Nanobody design review: a DUF952 protein from Nitriliruptor

The target is a DUF952 domain-containing protein from Nitriliruptor: MLVEQPVTPILHIAVATEWEAAGSSYAPPAFTEDGFVHCSAPHQIATVADARFAGREDLVVLTIDSTRLTAPVVWEDLADEGQQFPHVYGPIDRTAVLEARPYRPGPDGRFPRPL

The starting nanobody, numbered sequentially along its chain, is: QVQLQESGGGLVMTGGSLRLSCAVSGRTSSGYTLAWFRQAPGKEREFVSGMRWKNGRTYSADSVKDRFTISRDKTKNTVYLQMNSLKPEDTAVYYCAAFEWKKDEETKDWVPYYYWGQGTQVTVSS

In silico complex, binder last:
């Protein structure tokens, strides 16, 4: 039996209305094609937000306790960028989401680090 | 509908290697993931390694990703798990599974649908 250890939460940027419309589990539209949900470590997420969601003000950041996920979390570098990102190979149970906070650019147009 | 038959289990020394096979028969859809799970005595069944059938993309649990590799032979409808650098902690019954996630349009819940094989024992001795 593995000894439980504290882990740093992983983060996911979702469109607020899609998160609000989800049932007991959530996955973004790309999940059906990708087969996994894209997530980030806290130090990665602001760069991801600036690169992929520039100017968007309709987002939430989901703080996820990976120990509560039923789907495997795999750290991998699929884009061969030199760093690994956490990918969740299944939908995100709402019970694994510790909080969902509005996430929008700051006054300089850049996304702040939420943790 | 889908039938899965595992083989290749057995007794192996620590540090050794073993290759498990899973013969797949019956109807499959493009949305299936073929995967290996394992269950050690007194523990819950846990994910080991999986492959999306549509595009062959693979993924493995962190505990095994440096040592285990999932692969397939489409002409034989067979999925393999190559297990290297085996440890006593790898001792378990290994199950082949096919599953896919479907979204229920009324509840908006994602529901997994599984088909399981009967399992094959792997014992890693010191």
């Amino acid at each position: 039996m593995l000894v439980e250890q504290p882990v740093t939460p992983i983060l996911h940027i979702a469109v607020a209305t899609e998160w609000e419309a989800a049932g007991s589990s959530y996955a973004p539209p790309a999940f059906t094609e990708d087969g996994f949900v894209h997530c980030s470590a806290p130090h990665q997420i602001a760069t991801v937000a600036d690169a992929r969601f520039a100017g968007r003000e309709d987002l939430v950041v989901l703080t996820i306790d990976s120990t509560r996920l039923t789907a495997p979390v795999v750290w991998e570098d699929l884009a061969d960028e030199g760093q690994q990102f956490p990918h969740v190979y299944g939908p995100i149970d709402r019970t694994a989401v510790l909080e969902a906070r509005p996430y929008r650019p700051g006054p300089d147009g850049r996304f702040p680090r939420p943790l | 509908q889908v039938q899965l038959q595992e083989s290749g289990g057995g007794l192996v020394m620590t540090g050794g290697s073993l290759r498990l096979s899973c013969a797949v028969s019956g109807r499959t859809s493009s949305g299936y993931t073929l995967a290996w799970f394992r269950q050690a005595p007194g523990k819950e069944r846990e994910f080991v390694s999986g492959m999306r059938w549509k595009n062959g993309r693979t993924y493995s649990a962190d505990s095994v990703k440096d040592r285990f590799t999932i692969s397939r032979d489409k002409t034989k409808n067979t999925v393999y798990l190559q297990m290297n650098s085996l440890k006593p902690e790898d001792t378990a019954v290994y199950y082949c599974a096919a599953f896919e996630w479907k979204k229920d349009e009324e509840t908006k819940d994602w529901v997994p649908y599984y088909y399981w094989g009967q399992g094959t024992q792997v014992t890693v001795s010191s």

All structures and binding changes here are computed predictions, not measurements.

The first variant combines Y59G, K108R and D109S. The binder's Tyr59, in CDR2, rests against target Pro72, Val74 and Tyr89, while its Lys108 and Asp109, in CDR3, hydrogen-bond to target Gly23 and Ser24 respectively. Compared with the start, the variant is predicted to enhance affinity, and it becomes the current lead. Gly59 gives up the packing, but the CDR3 bonds survive. Arg108 adds contact with target Ala21 and Ala22, bonding to the Ala21 backbone, and CDR1 gains bonds to target Thr32 and Glu33. These additions may outweigh the loss.

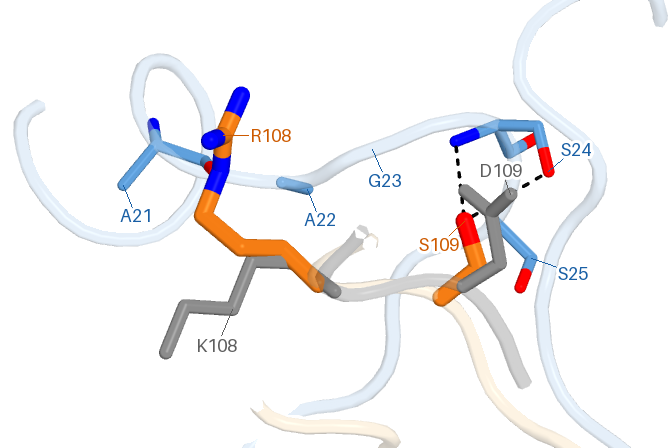
K108R and D109S beside target Ala21 to Ser25, with old side chains gray, new ones orange and target residues blue. Here and below, any dashes link polar atoms that lie close in one sampled model; the discussion ignores those that don't recur across predictions.

S29D, S30D and G31S alter the CDR1 stretch that hydrogen-bonds to target Thr32 and Glu33. The prediction classes this variant as strongly affinity-reducing. No reliable binding mode emerges, though placing carboxylates near the target's acidic Glu33 and Asp34 plausibly causes repulsion.

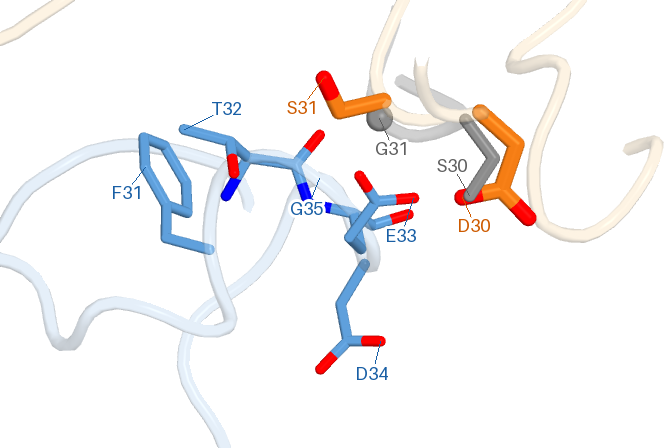
G31S and S30D, laid onto the earlier design's pose, beside target Phe31 to Gly35.

R108L and S109Y replace the binder residues that hold target Ala21 through Ser24. What happens to predicted binding is that it drops sharply. The binder cannot be placed with confidence; tyrosine may be a poor fit where a small serine bonded.

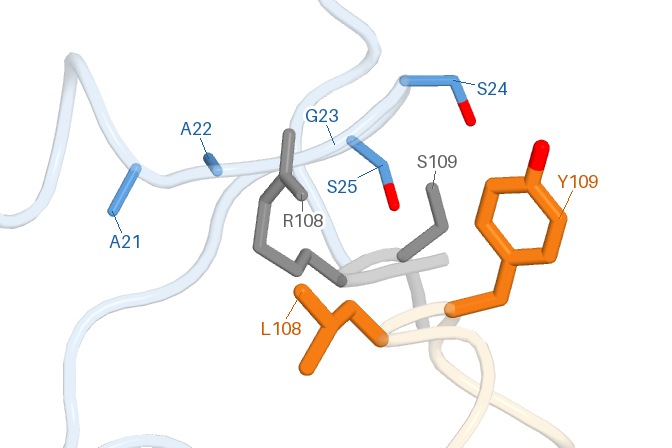
R108L and S109Y beside target Ala21 to Ser25.

R52N, R57G and R108A remove arginines that touch target Tyr89, Val74 and Ala21 to Gly23, respectively. Within the binder, these changes greatly decrease predicted affinity. The pose is uncertain, but the shorter residues may simply fail to reach the target.

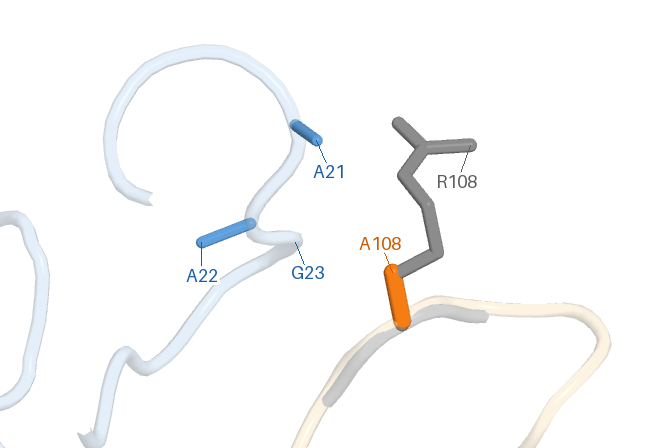
R108A beside target Ala21, Ala22 and Gly23.

G31K, G59Y and K102V come next. Of the old residues, only Gly31 holds a steady contact, a backbone bond to target Thr32. The set is worth a look, because it improves modelled binding, and it becomes the current lead. The binder shifts and its CDR1 bonds disappear. The restored Tyr59 meets target Tyr89, framework Phe47 meets target Pro72, and Arg52 engages target Gly35 and the Thr32 backbone. Lys31 and Val102 make no steady contact, so the gain may come from the new seating as a whole.

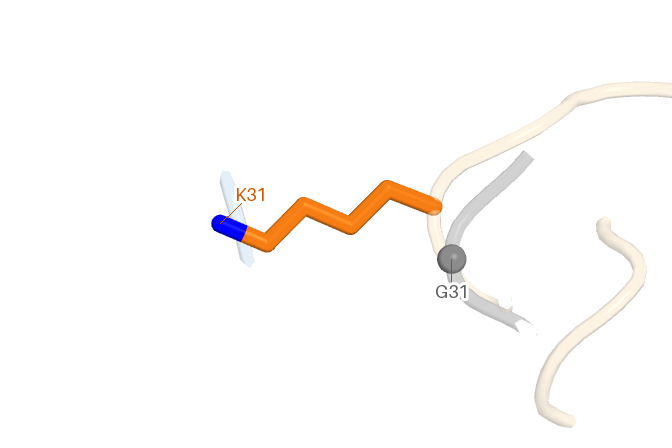
G31K, with the old binder laid onto the new pose and no target residue near enough to draw.

Y59G, T107L and S109G change residues that respectively lie against target Tyr89, graze Gly23 and bond to Ser24. With these edits, predicted binding comes out weaker than for the current lead. Leu107 gains a backbone bond to target Ser24, but Gly109 only brushes that loop and Gly59 loses contact. Since Gly59 also appeared in an improved variant, the missing serine is a reasonable suspect.

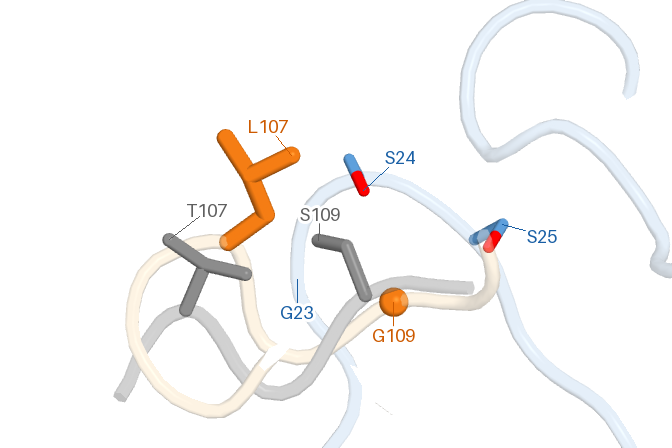
S109G and T107L beside target Gly23, Ser24 and Ser25.

Y59H and S109G again replace the binder's partners for target Tyr89 and Ser24. Compared with the current lead, the pair is predicted to reduce affinity. His59 settles against target Pro72, and Gly109 again lacks the Ser24 bonds. This suggests that the serine hydroxyl matters, although neither variant isolates it.

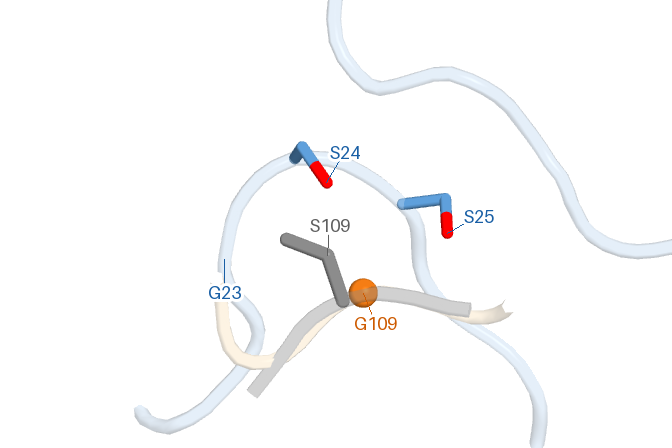
S109G beside target Gly23, Ser24 and Ser25.

R52H, R57Y and R108T exchange binder arginines. Arg52 bonds to the backbone of target Thr32 and Glu33, Arg57 lies against target Phe36 and Leu78, and Arg108 holds target Ala21 and Gly23. The computed verdict is strongly affinity-reducing. Thr108 still bonds to its partners, but His52 moves to target Tyr89 and Tyr57 to target Pro72 and Val74, and binder Lys54 loses its salt bridge to Glu33. The rearranged CDR2 is the likelier cause.

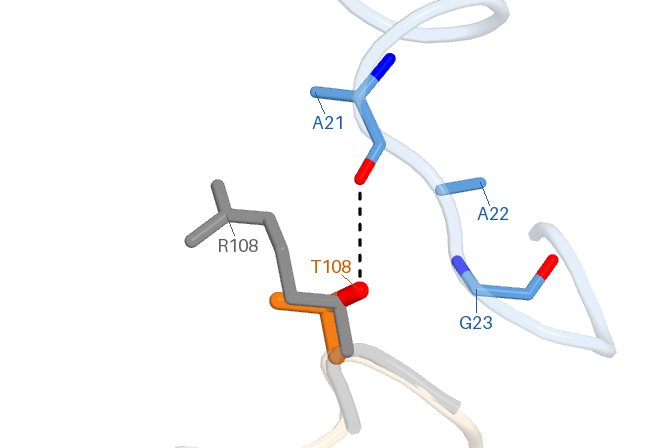
R108T beside target Ala21, Ala22 and Gly23.

R108G and S109I alter the residues bonded to target Ala21, Gly23 and Ser24. Modelled binding goes down steeply. There is no dependable pose to inspect, but isoleucine has no hydroxyl to offer, and glycine may loosen CDR3.

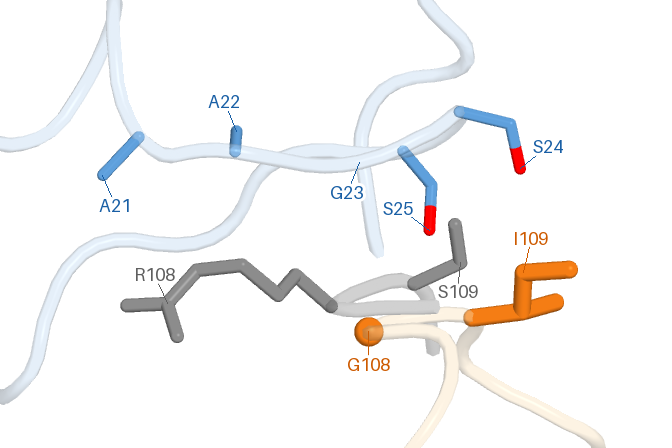
R108G and S109I beside target Ala21 to Ser25.

R52S, T107D and R108Y affect the binder's hold on target Thr32, Glu33 and Gly35, its light touch on Gly23, and its bonds to Ala21 and Gly23, respectively. Together they decrease the binder's expected affinity. Ser52 only grazes target Tyr89, Asp107 stays peripheral, and Tyr108 keeps just the Gly23 backbone bond. The loss of long hydrogen-bond donors may explain the decline.

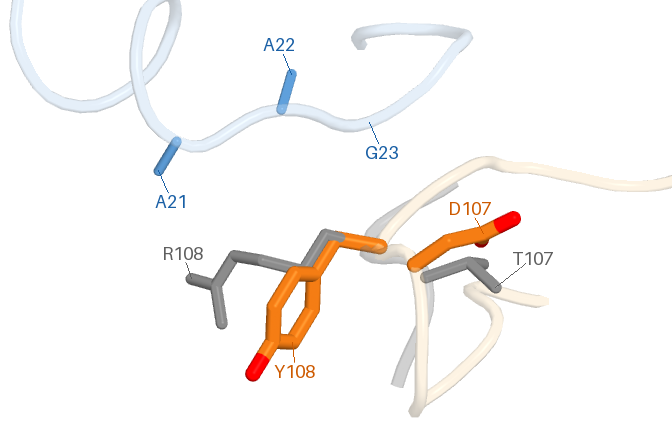
R108Y and T107D beside target Ala21, Ala22 and Gly23.

R108H and W110H edit CDR3, where Arg108 holds target Ala21 and Gly23, and Trp110 bonds to target Ser25 and nestles among Tyr26, Ala27, Phe31, Thr32 and Pro91. The pair merits a look, because it impairs predicted binding. His108 touches target Ala22 and keeps the Gly23 bond, while His110 retains only target Ala27, Phe31 and Pro91. The smaller, more polar ring probably covers this largely nonpolar patch less well.

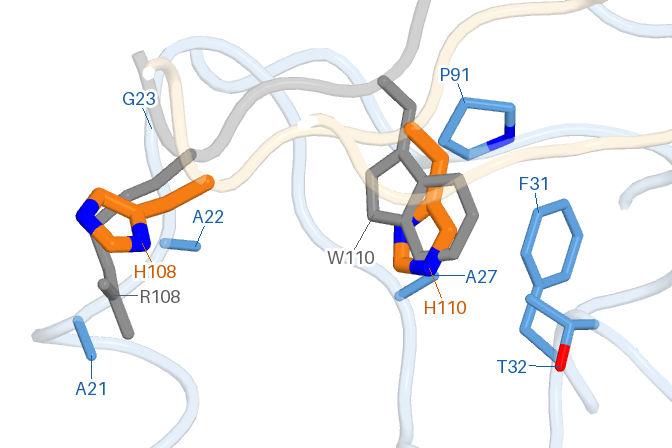
W110H and R108H beside target Ala21 to Gly23, Ala27, Phe31, Thr32 and Pro91.

K54F, R57K and Y59K change CDR2 residues that form the salt bridge to target Glu33 and lie against Phe36, Leu78 and Tyr89. With them, computed binding comes out far weaker than for the current lead. The binder moves, Phe54 meets target Phe36, and neither new lysine finds a steady partner. The new aromatic contact apparently cannot repay the lost charge pairing and packing.

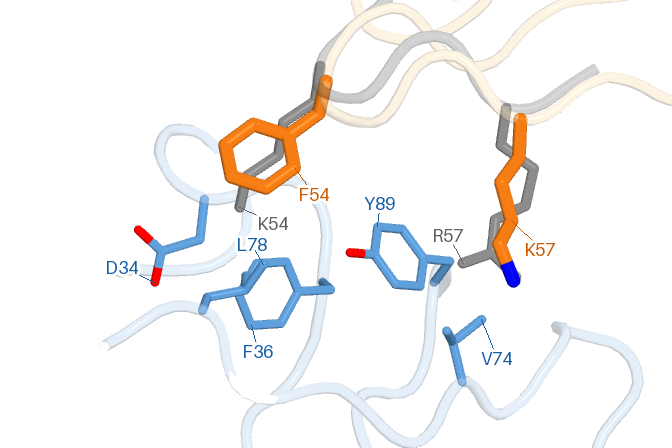
K54F and R57K, with the old binder laid onto the new pose, beside target Asp34, Phe36, Val74, Leu78 and Tyr89.

T28I in CDR1 and K103L in CDR3 replace residues with no lasting target contact. Compared with the current lead, they are predicted to enhance affinity, and both are carried forward. Neither new side chain engages the target, while binder Arg108 trades Ala21 for Ala22. The contacts do not explain the gain.

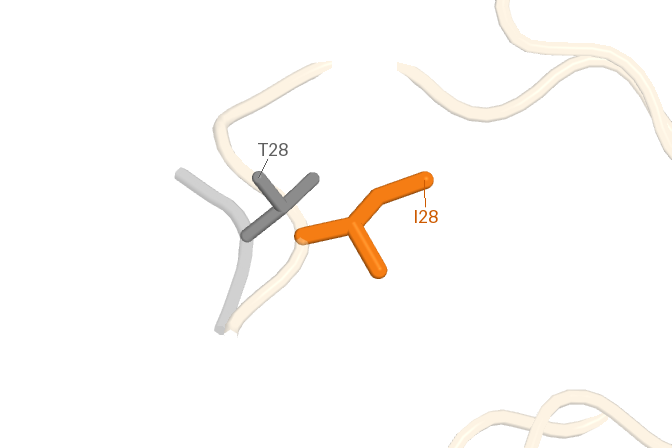
T28I, with no target residue near enough to draw.

Y59N and S109P replace the tyrosine that now spans target Pro72, Val74 and Tyr89 and the serine bonded to target Ser24. The prediction classes the pair as strongly affinity-reducing. Asn59 reaches only Pro72, and Pro109 merely skims the target loop. Proline has neither a hydroxyl nor a backbone NH, which probably makes it a poor partner for Ser24.

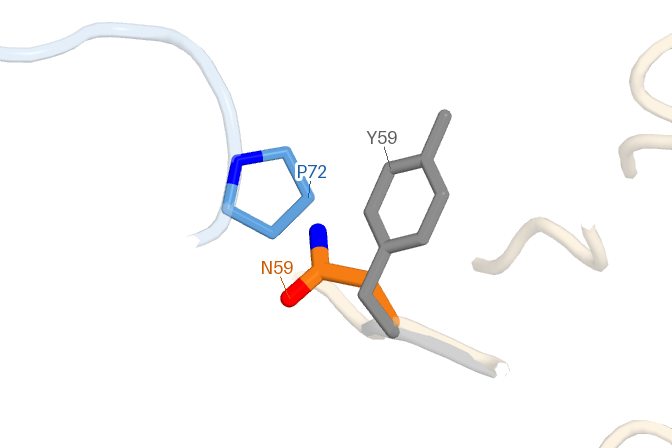
Y59N, with the old binder laid onto the new pose, beside target Pro72.

F99Y, R108G and V111T all lie in CDR3. Of the old residues, only Arg108 steadily touches the target, at Ala22 and Gly23. Predicted binding goes down. Gly108 keeps the backbone bond but loses Ala22, and Tyr99 and Thr111 stay out of contact, suggesting that the arginine side chain contributes packing or loop stability.

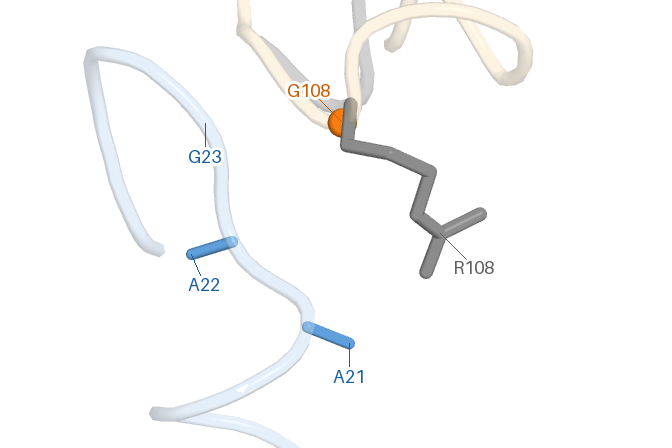
R108G beside target Ala21, Ala22 and Gly23.

Y59V, R108W and S109T change the residues facing target Pro72, Val74 and Tyr89 and the loop from Ala22 to Ser24. These changes greatly decrease the binder's modelled affinity. Val59 and Thr109 keep their predecessors' partners, while Trp108 loses target Ala22 and binder Phe47 leaves Pro72. Such modest differences do not fully explain so large a drop.

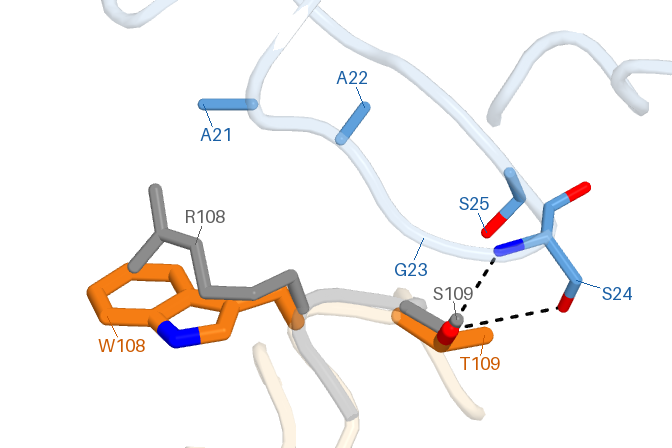
R108W and S109T beside target Ala21 to Ser25.

N55R, W101Y and W110F replace an asparagine with no steady contact, the tryptophan against target Phe31, Gly90 and Pro91, and the tryptophan spanning target Tyr26, Ala27, Phe31, Thr32 and Pro91. The set is worth a look, because it impairs expected binding. Arg55 finds no steady partner and Tyr101 keeps the same ones, but Phe110 loses target Tyr26 and Thr32. Histidine lost them too, so ring size probably matters here.

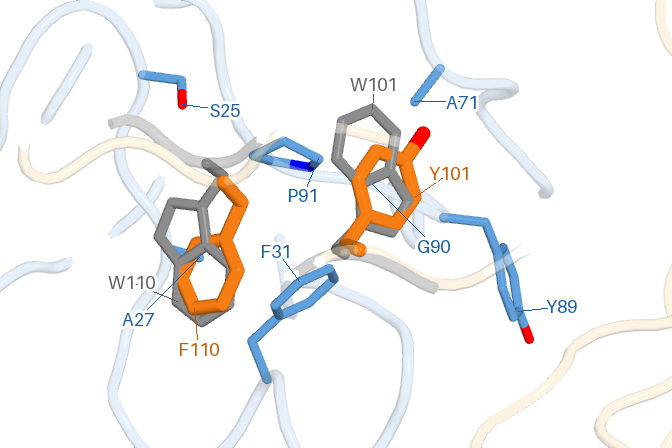
W110F and W101Y beside target Ser25, Ala27, Phe31, Ala71 and Tyr89 to Pro91.

The best design overall carries T28I, G31K, K102V, K103L, K108R and D109S, with Tyr59 restored. It is predicted to bind far better than the start, with moderate confidence in the modelled interface. Its sequence is: QVQLQESGGGLVMTGGSLRLSCAVSGRISSKYTLAWFRQAPGKEREFVSGMRWKNGRTYSADSVKDRFTISRDKTKNTVYLQMNSLKPEDTAVYYCAAFEWVLDEETRSWVPYYYWGQGTQVTVSS

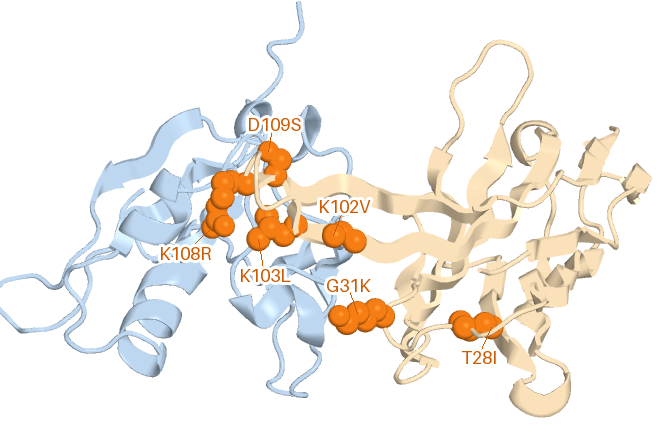
The final complex, with the target pale blue, the binder pale orange and side chains that differ from the start as orange spheres.

The predictions favor large aromatics in CDR3, Trp101 and especially Trp110, over the target patch around Phe31 and Pro91. Along target Ala22 to Ser24, they favor binder Arg108 for packing beside a backbone bond, and Ser109 as a small hydrogen-bonding residue. In CDR2 they favor long, positive side chains: Arg52 at the target's Glu33 backbone and Gly35, Lys54 paired with target Glu33, and Arg57 paired with target Glu76 while lying across Phe36, Leu78 and Tyr89. Binder Tyr59 covers target Pro72, Val74 and Tyr89, helped at Pro72 by framework Phe47, although an earlier lead did without this tyrosine.

The predictions disfavor acidic residues at binder positions 29 and 30, smaller rings at 110, loss of the CDR2 arginines or lysine, and every tested replacement of Arg108 or Ser109. Because all edits came in groups, these preferences for individual positions remain inferences.